# Reworking a Minibinder Against a HEAT Repeat Protein, Step by Step

The target is a HEAT repeat domain-containing protein from *Actinomadura*, and the sequence shown may be one domain of it.

Target sequence: MREHADAYAGELIGEFAAEADDGLRCLLLELIAEARAPEALGVFRDQLESPDESLRFWAVRGLEMLDSREAEQVLERAREDGWIA

Starting binder, 92 residues: SVEEILVPLFRLALRVFRKIYRRIKKAKEEKDKELKEELAEEVVEIFKKFFEEALEKVEEKVDDEEEKREARRIIRAFFSLMIRIQLRELRQ

The predicted pose of the binder on its target:
């Protein structure tokens, strides 16, 4: 399987990084989570510490949907640090 | 590749998605019920048009039936999600 949902996942990640509106960022993060793109791991990890509850929610969902060892380790660490339940 | 064929359309669709979101936000802030109803119809029409154009490009440019089938699945998922998310935003 090619890693290449990448081209439109890359577009989504770029739009998320450039967007200042938290509401739109949540919608973009939801789209990124549904894309199941491994390259989004860092994006989800960074949003686990967001003061915005909806961004934290989609960060957790995105990591769960990736379903990789790396994503699970990120989730476990965040639980230990108290950022998520 | 299928992604190379579709990326320009996805990019354009994302720009439109952002524009529509901002119009939805303004309509909600102003409590403009007529505009919200118009936007709901517009969301469906615009992203359905993107969906149809994307399918047309796949039929035209992609020869392999397995690749066509995969591309149609991706297109359907992507644009239906864009519609569903914006309609949900309108209803909040």
């Amino acid at each position: 399987m090619r890693e290449h949902a990448d081209a439109y996942a890359g577009e989504l990640i770029g739009e998320f990084a450039a967007e200042a509106d938290d509401g739109l960022r949540c919608l973009l993060l939801e789209l990124i989570a549904e894309a199941r793109a491994p390259e989004a791991l860092g994006v989800f990890r960074d949003q686990l510490e967001s003061p915005d509850e909806s961004l934290r929610f989609w960060a957790v969902r995105g990591l769960e949907m990736l379903d990789s060892r790396e994503a699970e380790q990120v989730l476990e660490r965040a639980r230990e640090d108290g950022w998520i339940a | 590749s299928v992604e190379e064929i579709l990326v320009p359309l996805f990019r354009l669709a994302l720009r439109v998605f952002r524009k529509i979101y901002r119009r939805i936000k303004k309509a909600k802030e102003e409590k403009d019920k007529e505009l919200k109803e118009e936007l709901a119809e517009e969301v469906v029409e615009i992203f359905k048009k993107f969906f149809e154009e994307a399918l047309e490009k796949v039929e035209e440019k992609v020869d392999d039936e397995e690749e066509k089938r995969e591309a149609r699945r991706i297109i359907r998922a992507f644009f239906s999600l864009m519609i569903r998310i914006q309609l949900r935003e309108l209803r909040q």

Every structure and every outcome below is computed, with the binding verdicts drawn from how predicted interfaces score; nothing here has been measured in a lab.

## Step 1: F17Y

Changing Phe17 in the binder's first helix to tyrosine underperforms the starting design in silico, by a plain margin. Phe17 sits against three target leucines: Leu24, Leu27 and Leu31. Tyr17 keeps Leu27 and Leu31 but loses Leu24. Nearby, the binder's Arg22 gives up its salt bridge with target Glu19, while Arg18 gains a hydrogen bond to the backbone of Glu15. A likely reason is that the added hydroxyl is a polar group in a greasy spot. The starting design remains the running best, with Phe17.

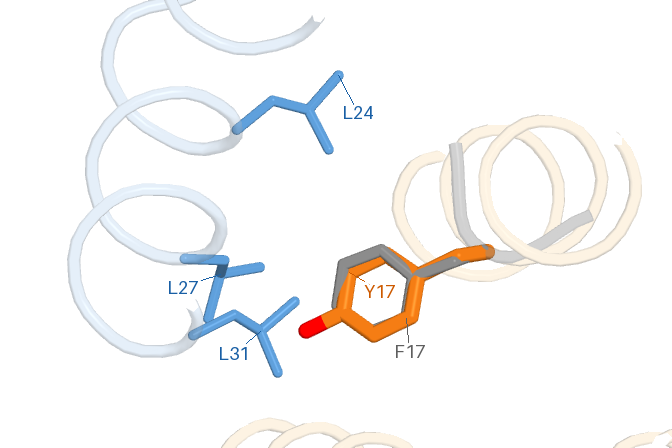
Close-up of F17Y, with the old side chain in gray, the new one in orange and target residues Leu24, Leu27 and Leu31 in blue. Only one of the repeated predictions is pictured each time, with dashes for its possible hydrogen bonds; the text goes by what most predictions agree on, which may be fewer bonds.

## Step 2: I85Q

In helix 3, Ile85 becomes glutamine, and computed binding goes down sharply. Ile85 touches target Leu27, Glu30 and Leu31. With Gln85, the model no longer places the binder with any confidence, so there are no new contacts to read. Glutamine is about as long as isoleucine but polar, which probably suits the leucines poorly. Ile85 stays in the running best.

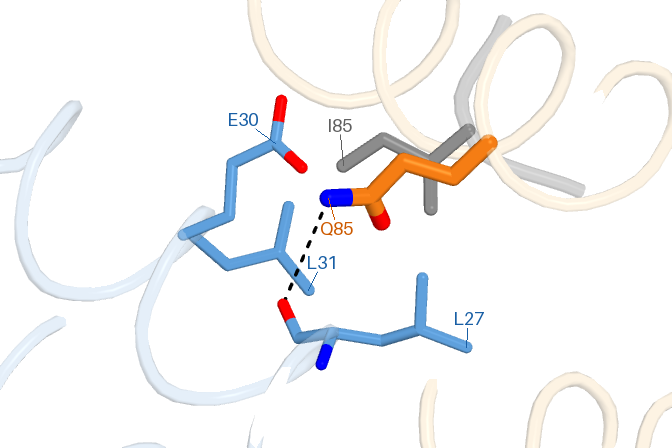
Close-up of I85Q beside target residues Leu27, Glu30 and Leu31.

## Step 3: R11N, Y21R and K25Y

These three substitutions, all in helix 1, go in together, and the result falls far short of the running best in silico. Before the change, Arg11 forms a salt bridge with target Glu11, Lys25 forms one with Asp21, and Tyr21 hydrogen bonds to Asp21 while lying against Gly23, Leu24 and Leu27. Afterward the prediction offers no trustworthy placement. The set removes two positive charges that face target acids, which may be part of the trouble, but the three changes can't be separated. None is kept.

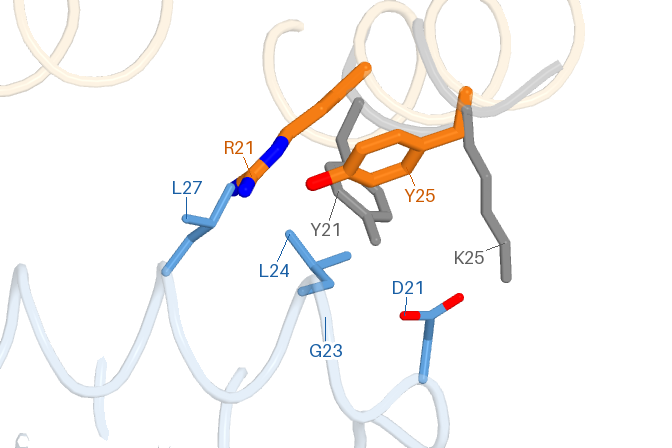
Close-up of Y21R and K25Y, with the variant laid onto the earlier design's pose, near target residues Asp21, Gly23, Leu24 and Leu27.

## Step 4: F17K, K25M and M82I

Two substitutions in helix 1 and one in helix 3 are made at once, and the trio underperforms by a wide margin in silico. Phe17 had its three leucines and Lys25 its salt bridge with Asp21, while Met82 made only marginal contact with Leu31. In the new model the binder sits differently on the target, and none of the three new side chains holds a lasting contact. A charged lysine is a poor match for a leucine patch, though the shared result can't be pinned on it alone. The running best is unchanged.

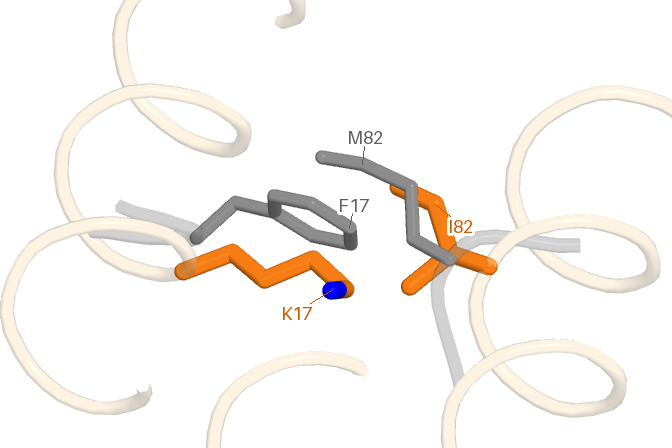
Close-up of F17K and M82I, with the old binder laid onto the new pose; no target residue is close enough to be drawn.

## Step 5: A77K

Ala77, in helix 3, is replaced by lysine, and this version outperforms the running best in silico by a large margin. Ala77 has no consistent contact with the target. Lys77 forms a salt bridge with target Asp6, lies against Glu34, and hydrogen bonds through its side chain to Glu34's backbone. One contact is lost elsewhere: the salt bridge between the binder's Arg18 and target Glu19. The likely gain is a long, positive side chain reaching an acidic area that alanine left unused. The design with Lys77 becomes the running best.

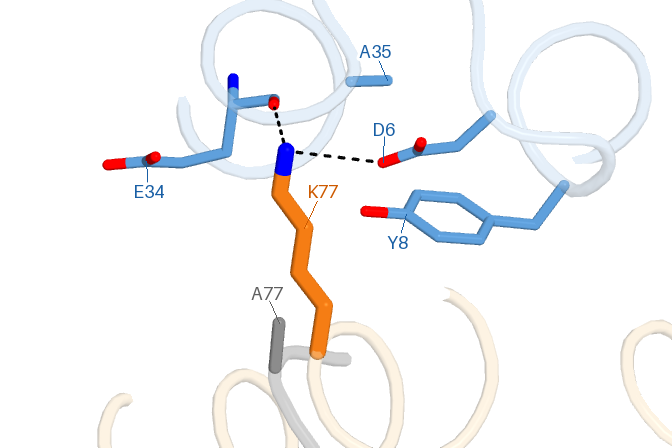
Close-up of A77K near target residues Asp6, Tyr8, Glu34 and Ala35.

## Step 6: L14Y, Y21W and M82D

Leu14 and Tyr21 in helix 1 and Met82 in helix 3 all change together, and computed binding drops steeply. In the running best, Leu14 rests against target Glu11, Leu12 and Glu15. Tyr21 touches Gly23, Leu24 and Leu27 and hydrogen bonds to the backbone of Leu24. Met82 has no dependable contact. The variant gets no reliable placement. Two well-used side chains are swapped for bulkier ones, so crowding is possible, but the step can't say which change matters. All three are dropped.

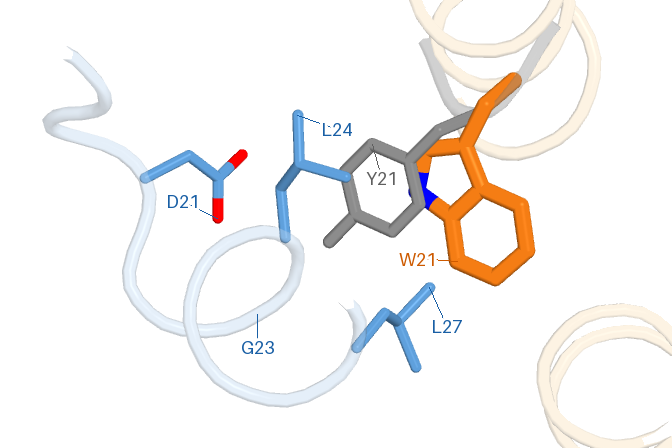
Close-up of Y21W, with the variant laid onto the earlier design's pose, near target residues Asp21, Gly23, Leu24 and Leu27.

## Step 7: I85F

Position 85 is tried again, this time with phenylalanine, and the variant underperforms by a large margin in silico. Phe85 keeps Leu27 and picks up Gly23, but loses Glu30 and Leu31. Arg18 regains its salt bridge with Glu19, which evidently doesn't make up the difference. Since phenylalanine is as greasy as isoleucine, size is the likelier problem: the larger ring seems not to settle where Ile85 did. The running best keeps Ile85.

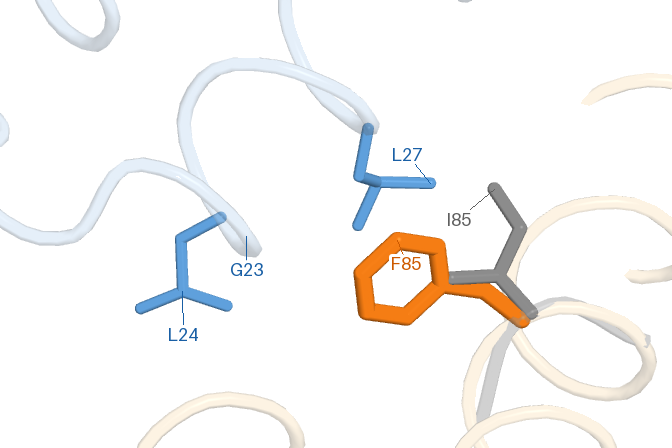
Close-up of I85F, with the old binder laid onto the new pose, near target residues Gly23, Leu24 and Leu27.

## Step 8: L14M, Y21F and K77E

This set alters two helix 1 positions and the lysine at 77, and it lands far below the running best in silico. The predicted placement isn't trustworthy. L14M and Y21F are mild in size and greasiness, although Y21F removes the hydroxyl and with it the hydrogen bond to Leu24's backbone. K77E reverses a charge that faces Asp6 and Glu34, so repulsion is a reasonable suspect, though not an isolated one. Leu14, Tyr21 and Lys77 all stay.

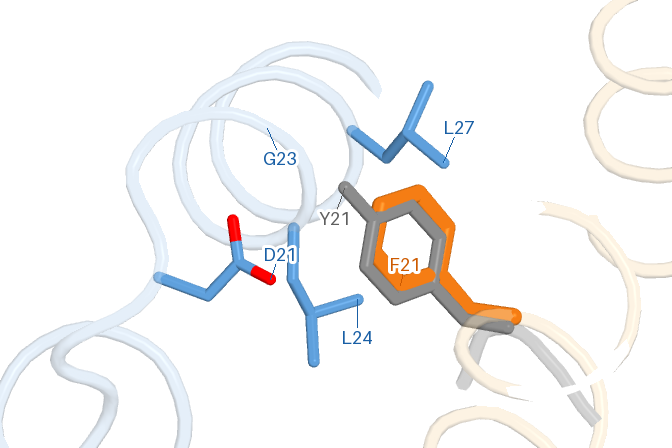
Close-up of Y21F near target residues Asp21, Gly23, Leu24 and Leu27.

## Step 9: L6F, L14H and K25E

Three helix 1 substitutions are combined here, and computed binding goes down by a large amount. Leu6 has no settled contact with the target, Leu14 has its place against Glu11, Leu12 and Glu15, and Lys25 pairs with Asp21. The model can't place the variant convincingly. K25E sets a negative charge where a positive one met Asp21, which probably hurts, but L6F and L14H may contribute too. The running best carries on as before.

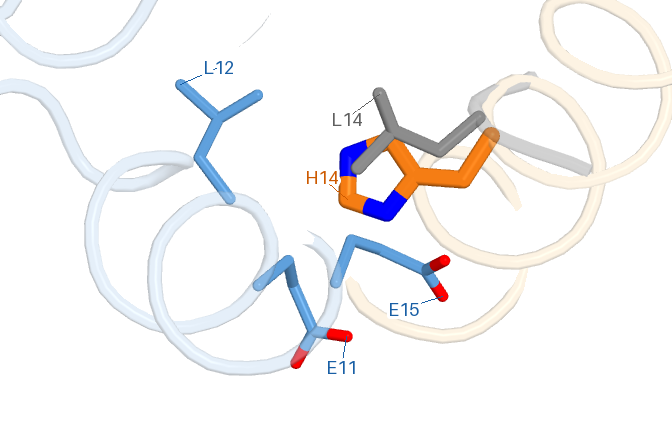
Close-up of L14H, with the variant laid onto the earlier design's pose, near target residues Glu11, Leu12 and Glu15.

## Step 10: E3L

Glu3, near the start of helix 1, becomes leucine, and the variant does far worse than the running best in silico. On contacts alone this is puzzling. Glu3 has no stable contact with the target, whereas Leu3 gains one with Ala7. The only listed loss is Lys77's contact with Glu34, and the contacts don't account for so large a drop. Glu3 stays.

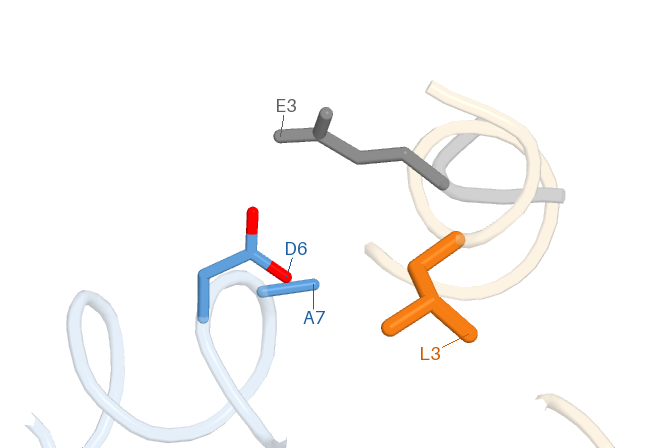
Close-up of E3L near target residues Asp6 and Ala7.

## Step 11: F10Q

Phe10, in helix 1, is exchanged for glutamine, and the variant underperforms in silico, plainly though not drastically. Both side chains touch target Tyr8. What disappears is a contact between the binder's Glu89 and target Leu27. Glutamine has no aromatic ring to set against the tyrosine, which may explain the weaker result. Phe10 is retained.

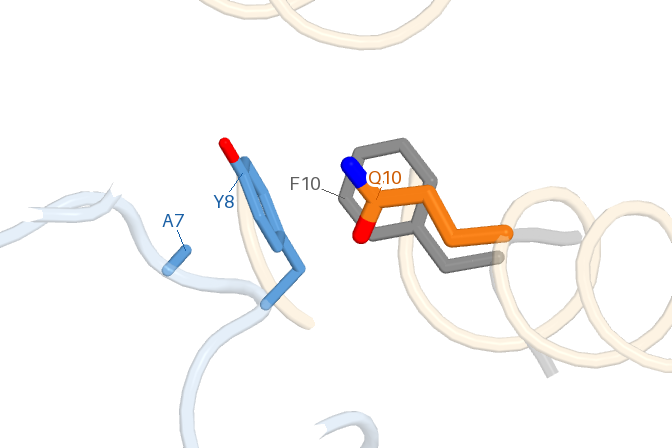
Close-up of F10Q near target residues Ala7 and Tyr8.

## Step 12: E70R

At the start of helix 3, Glu70 becomes arginine, and computed binding falls a long way. The charges alone might suggest otherwise, because Glu70 lies close to target Asp6, which is also negative. But Glu70 also touches Met1, and Arg70 finds no durable contact of its own. Arg18 regains its salt bridge with Glu19. The lost Met1 contact seems too small to explain the size of the fall, so the cause stays open. Glu70 remains.

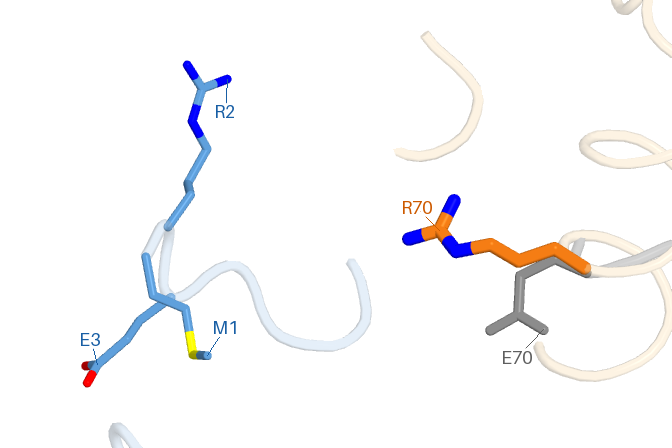
Close-up of E70R near target residues Met1, Arg2 and Glu3.

## Step 13: F10D

Position 10 returns with aspartate in place of phenylalanine, and this version sits far below the running best in silico. Asp10 still touches Tyr8, but three contacts vanish elsewhere: Val7 with Glu11, Leu81 with Leu31, and Glu89 with Leu27. A small, charged side chain is probably a poor substitute for an aromatic ring beside Tyr8. Phe10 is kept again.

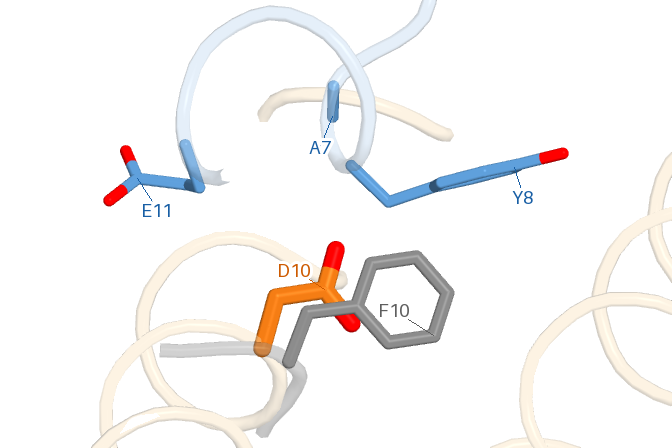
Close-up of F10D near target residues Ala7, Tyr8 and Glu11.

## Step 14: D63E, E67D and L81D

A loop substitution, D63E, joins two in helix 3, E67D and L81D, and the trio outperforms the running best in silico. Position 63 has no steady contact before or after, and Asp67 only grazes His4. Leu81 had touched Leu31 and Glu34; Asp81 keeps only Glu34, a residue of like charge, which looks unfavorable. Around it, Lys77 trades its hydrogen bond to Glu34's backbone for a salt bridge with Glu34, Phe78 reaches Leu12, and Met82 reaches Leu31. These shifts may outweigh the awkward charge, but no single substitution can claim the gain. All three are carried forward in the new running best.

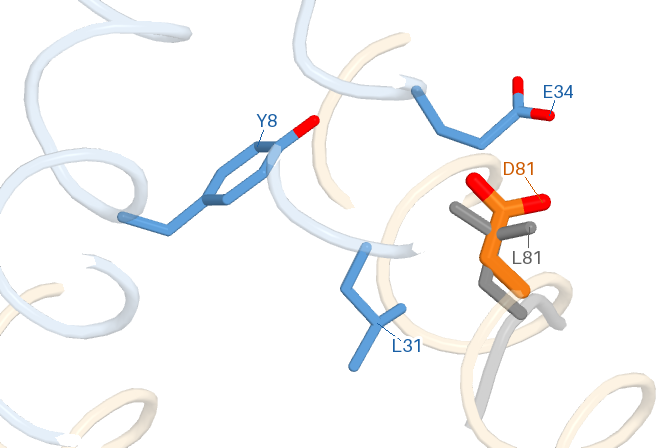
Close-up of L81D near target residues Tyr8, Leu31 and Glu34.

## Step 15: A71L

In helix 3, Ala71 becomes leucine, and computed binding is about level with the running best. Leu71 gains a contact with target His4 that alanine lacked. Against that, Val7 loses Ala7, Ile74 loses His4, and Tyr21 loses its hydrogen bond to Leu24's backbone. The gain and the losses may roughly cancel. With no clear improvement, Ala71 stays.

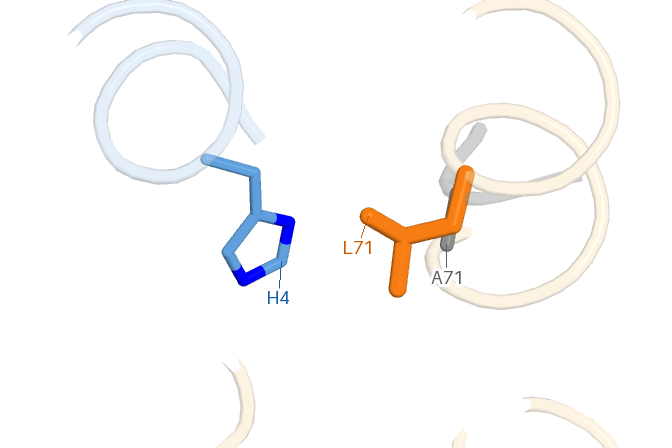
Close-up of A71L near target residue His4.

## Step 16: F10Y, A71I and E89F

One helix 1 substitution and two in helix 3 are made together, and the combination outperforms the running best in silico. Tyr10 keeps Tyr8 and adds Ala7. Ile71 gains His4, where Ala71 had nothing. Phe89 touches Leu27, as Glu89 did, but with a greasy ring that should suit a leucine better. Phe17 also adds Leu28. In exchange, Val2 loses His4, and Glu3 and Val7 both lose Ala7. The three substitutions share the credit, and all are carried forward.

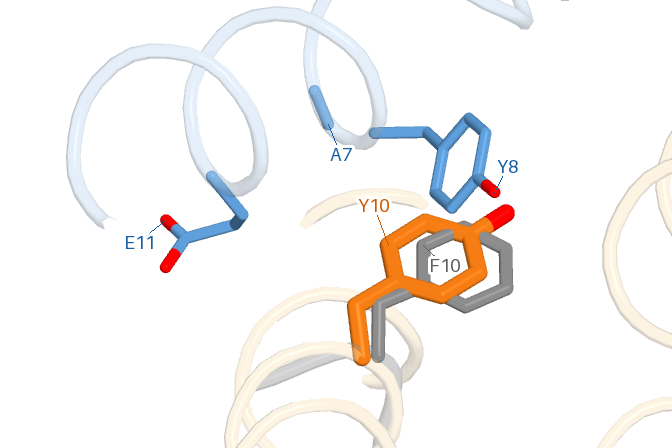
Close-up of F10Y near target residues Ala7, Tyr8 and Glu11.

## The final design

The design from this last step is the overall best, and its computed binding is far better than the starting design's. It carries seven substitutions: F10Y, D63E, E67D, A71I, A77K, L81D and E89F.

Final binder: SVEEILVPLYRLALRVFRKIYRRIKKAKEEKDKELKEELAEEVVEIFKKFFEEALEKVEEKVEDEEDKREIRRIIRKFFSDMIRIQLRFLRQ

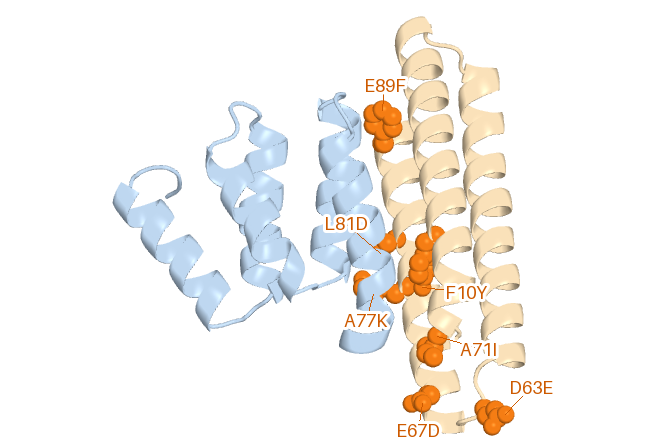
The whole final complex, with the target in pale blue, the binder in pale orange and the side chains that differ from the start as orange spheres.

## What this target wants from a binder

The predictions favor a greasy center with charged partners around it. At the center, binder positions 17 and 85 meet target leucines 24, 27, 28 and 31. Position 17 favors phenylalanine: tyrosine alone does worse, and lysine appears only in a losing set. Position 85 favors isoleucine specifically, since polar glutamine and bulkier phenylalanine both do far worse.

Position 10, beside target Tyr8, favors an aromatic side chain. Glutamine and aspartate each lose ground there, while tyrosine appears in a winning set. Leu14 and Tyr21 have extensive contacts, and every set that replaced either one did far worse, but neither was tested alone.

Around the edge, the target offers acids, and positive side chains suit them. Lys77 has the clearest support, having brought a large computed gain by itself; in the final model it pairs with Glu34. Lys25 pairs with Asp21 and Arg11 with Glu11, though the evidence for keeping them comes only from mixed sets. Arg18, Arg84 and Arg88 also form salt bridges in the final model, but were never varied.

What to avoid, on these predictions, is polar or charged side chains against the leucines, and oversized ones at position 85. Negative charge near the target's acids is a risk rather than a strict rule, because Asp81 sits near Glu34 in the best design. Glu3 and Glu70 are also best left alone, even though their contacts don't explain why.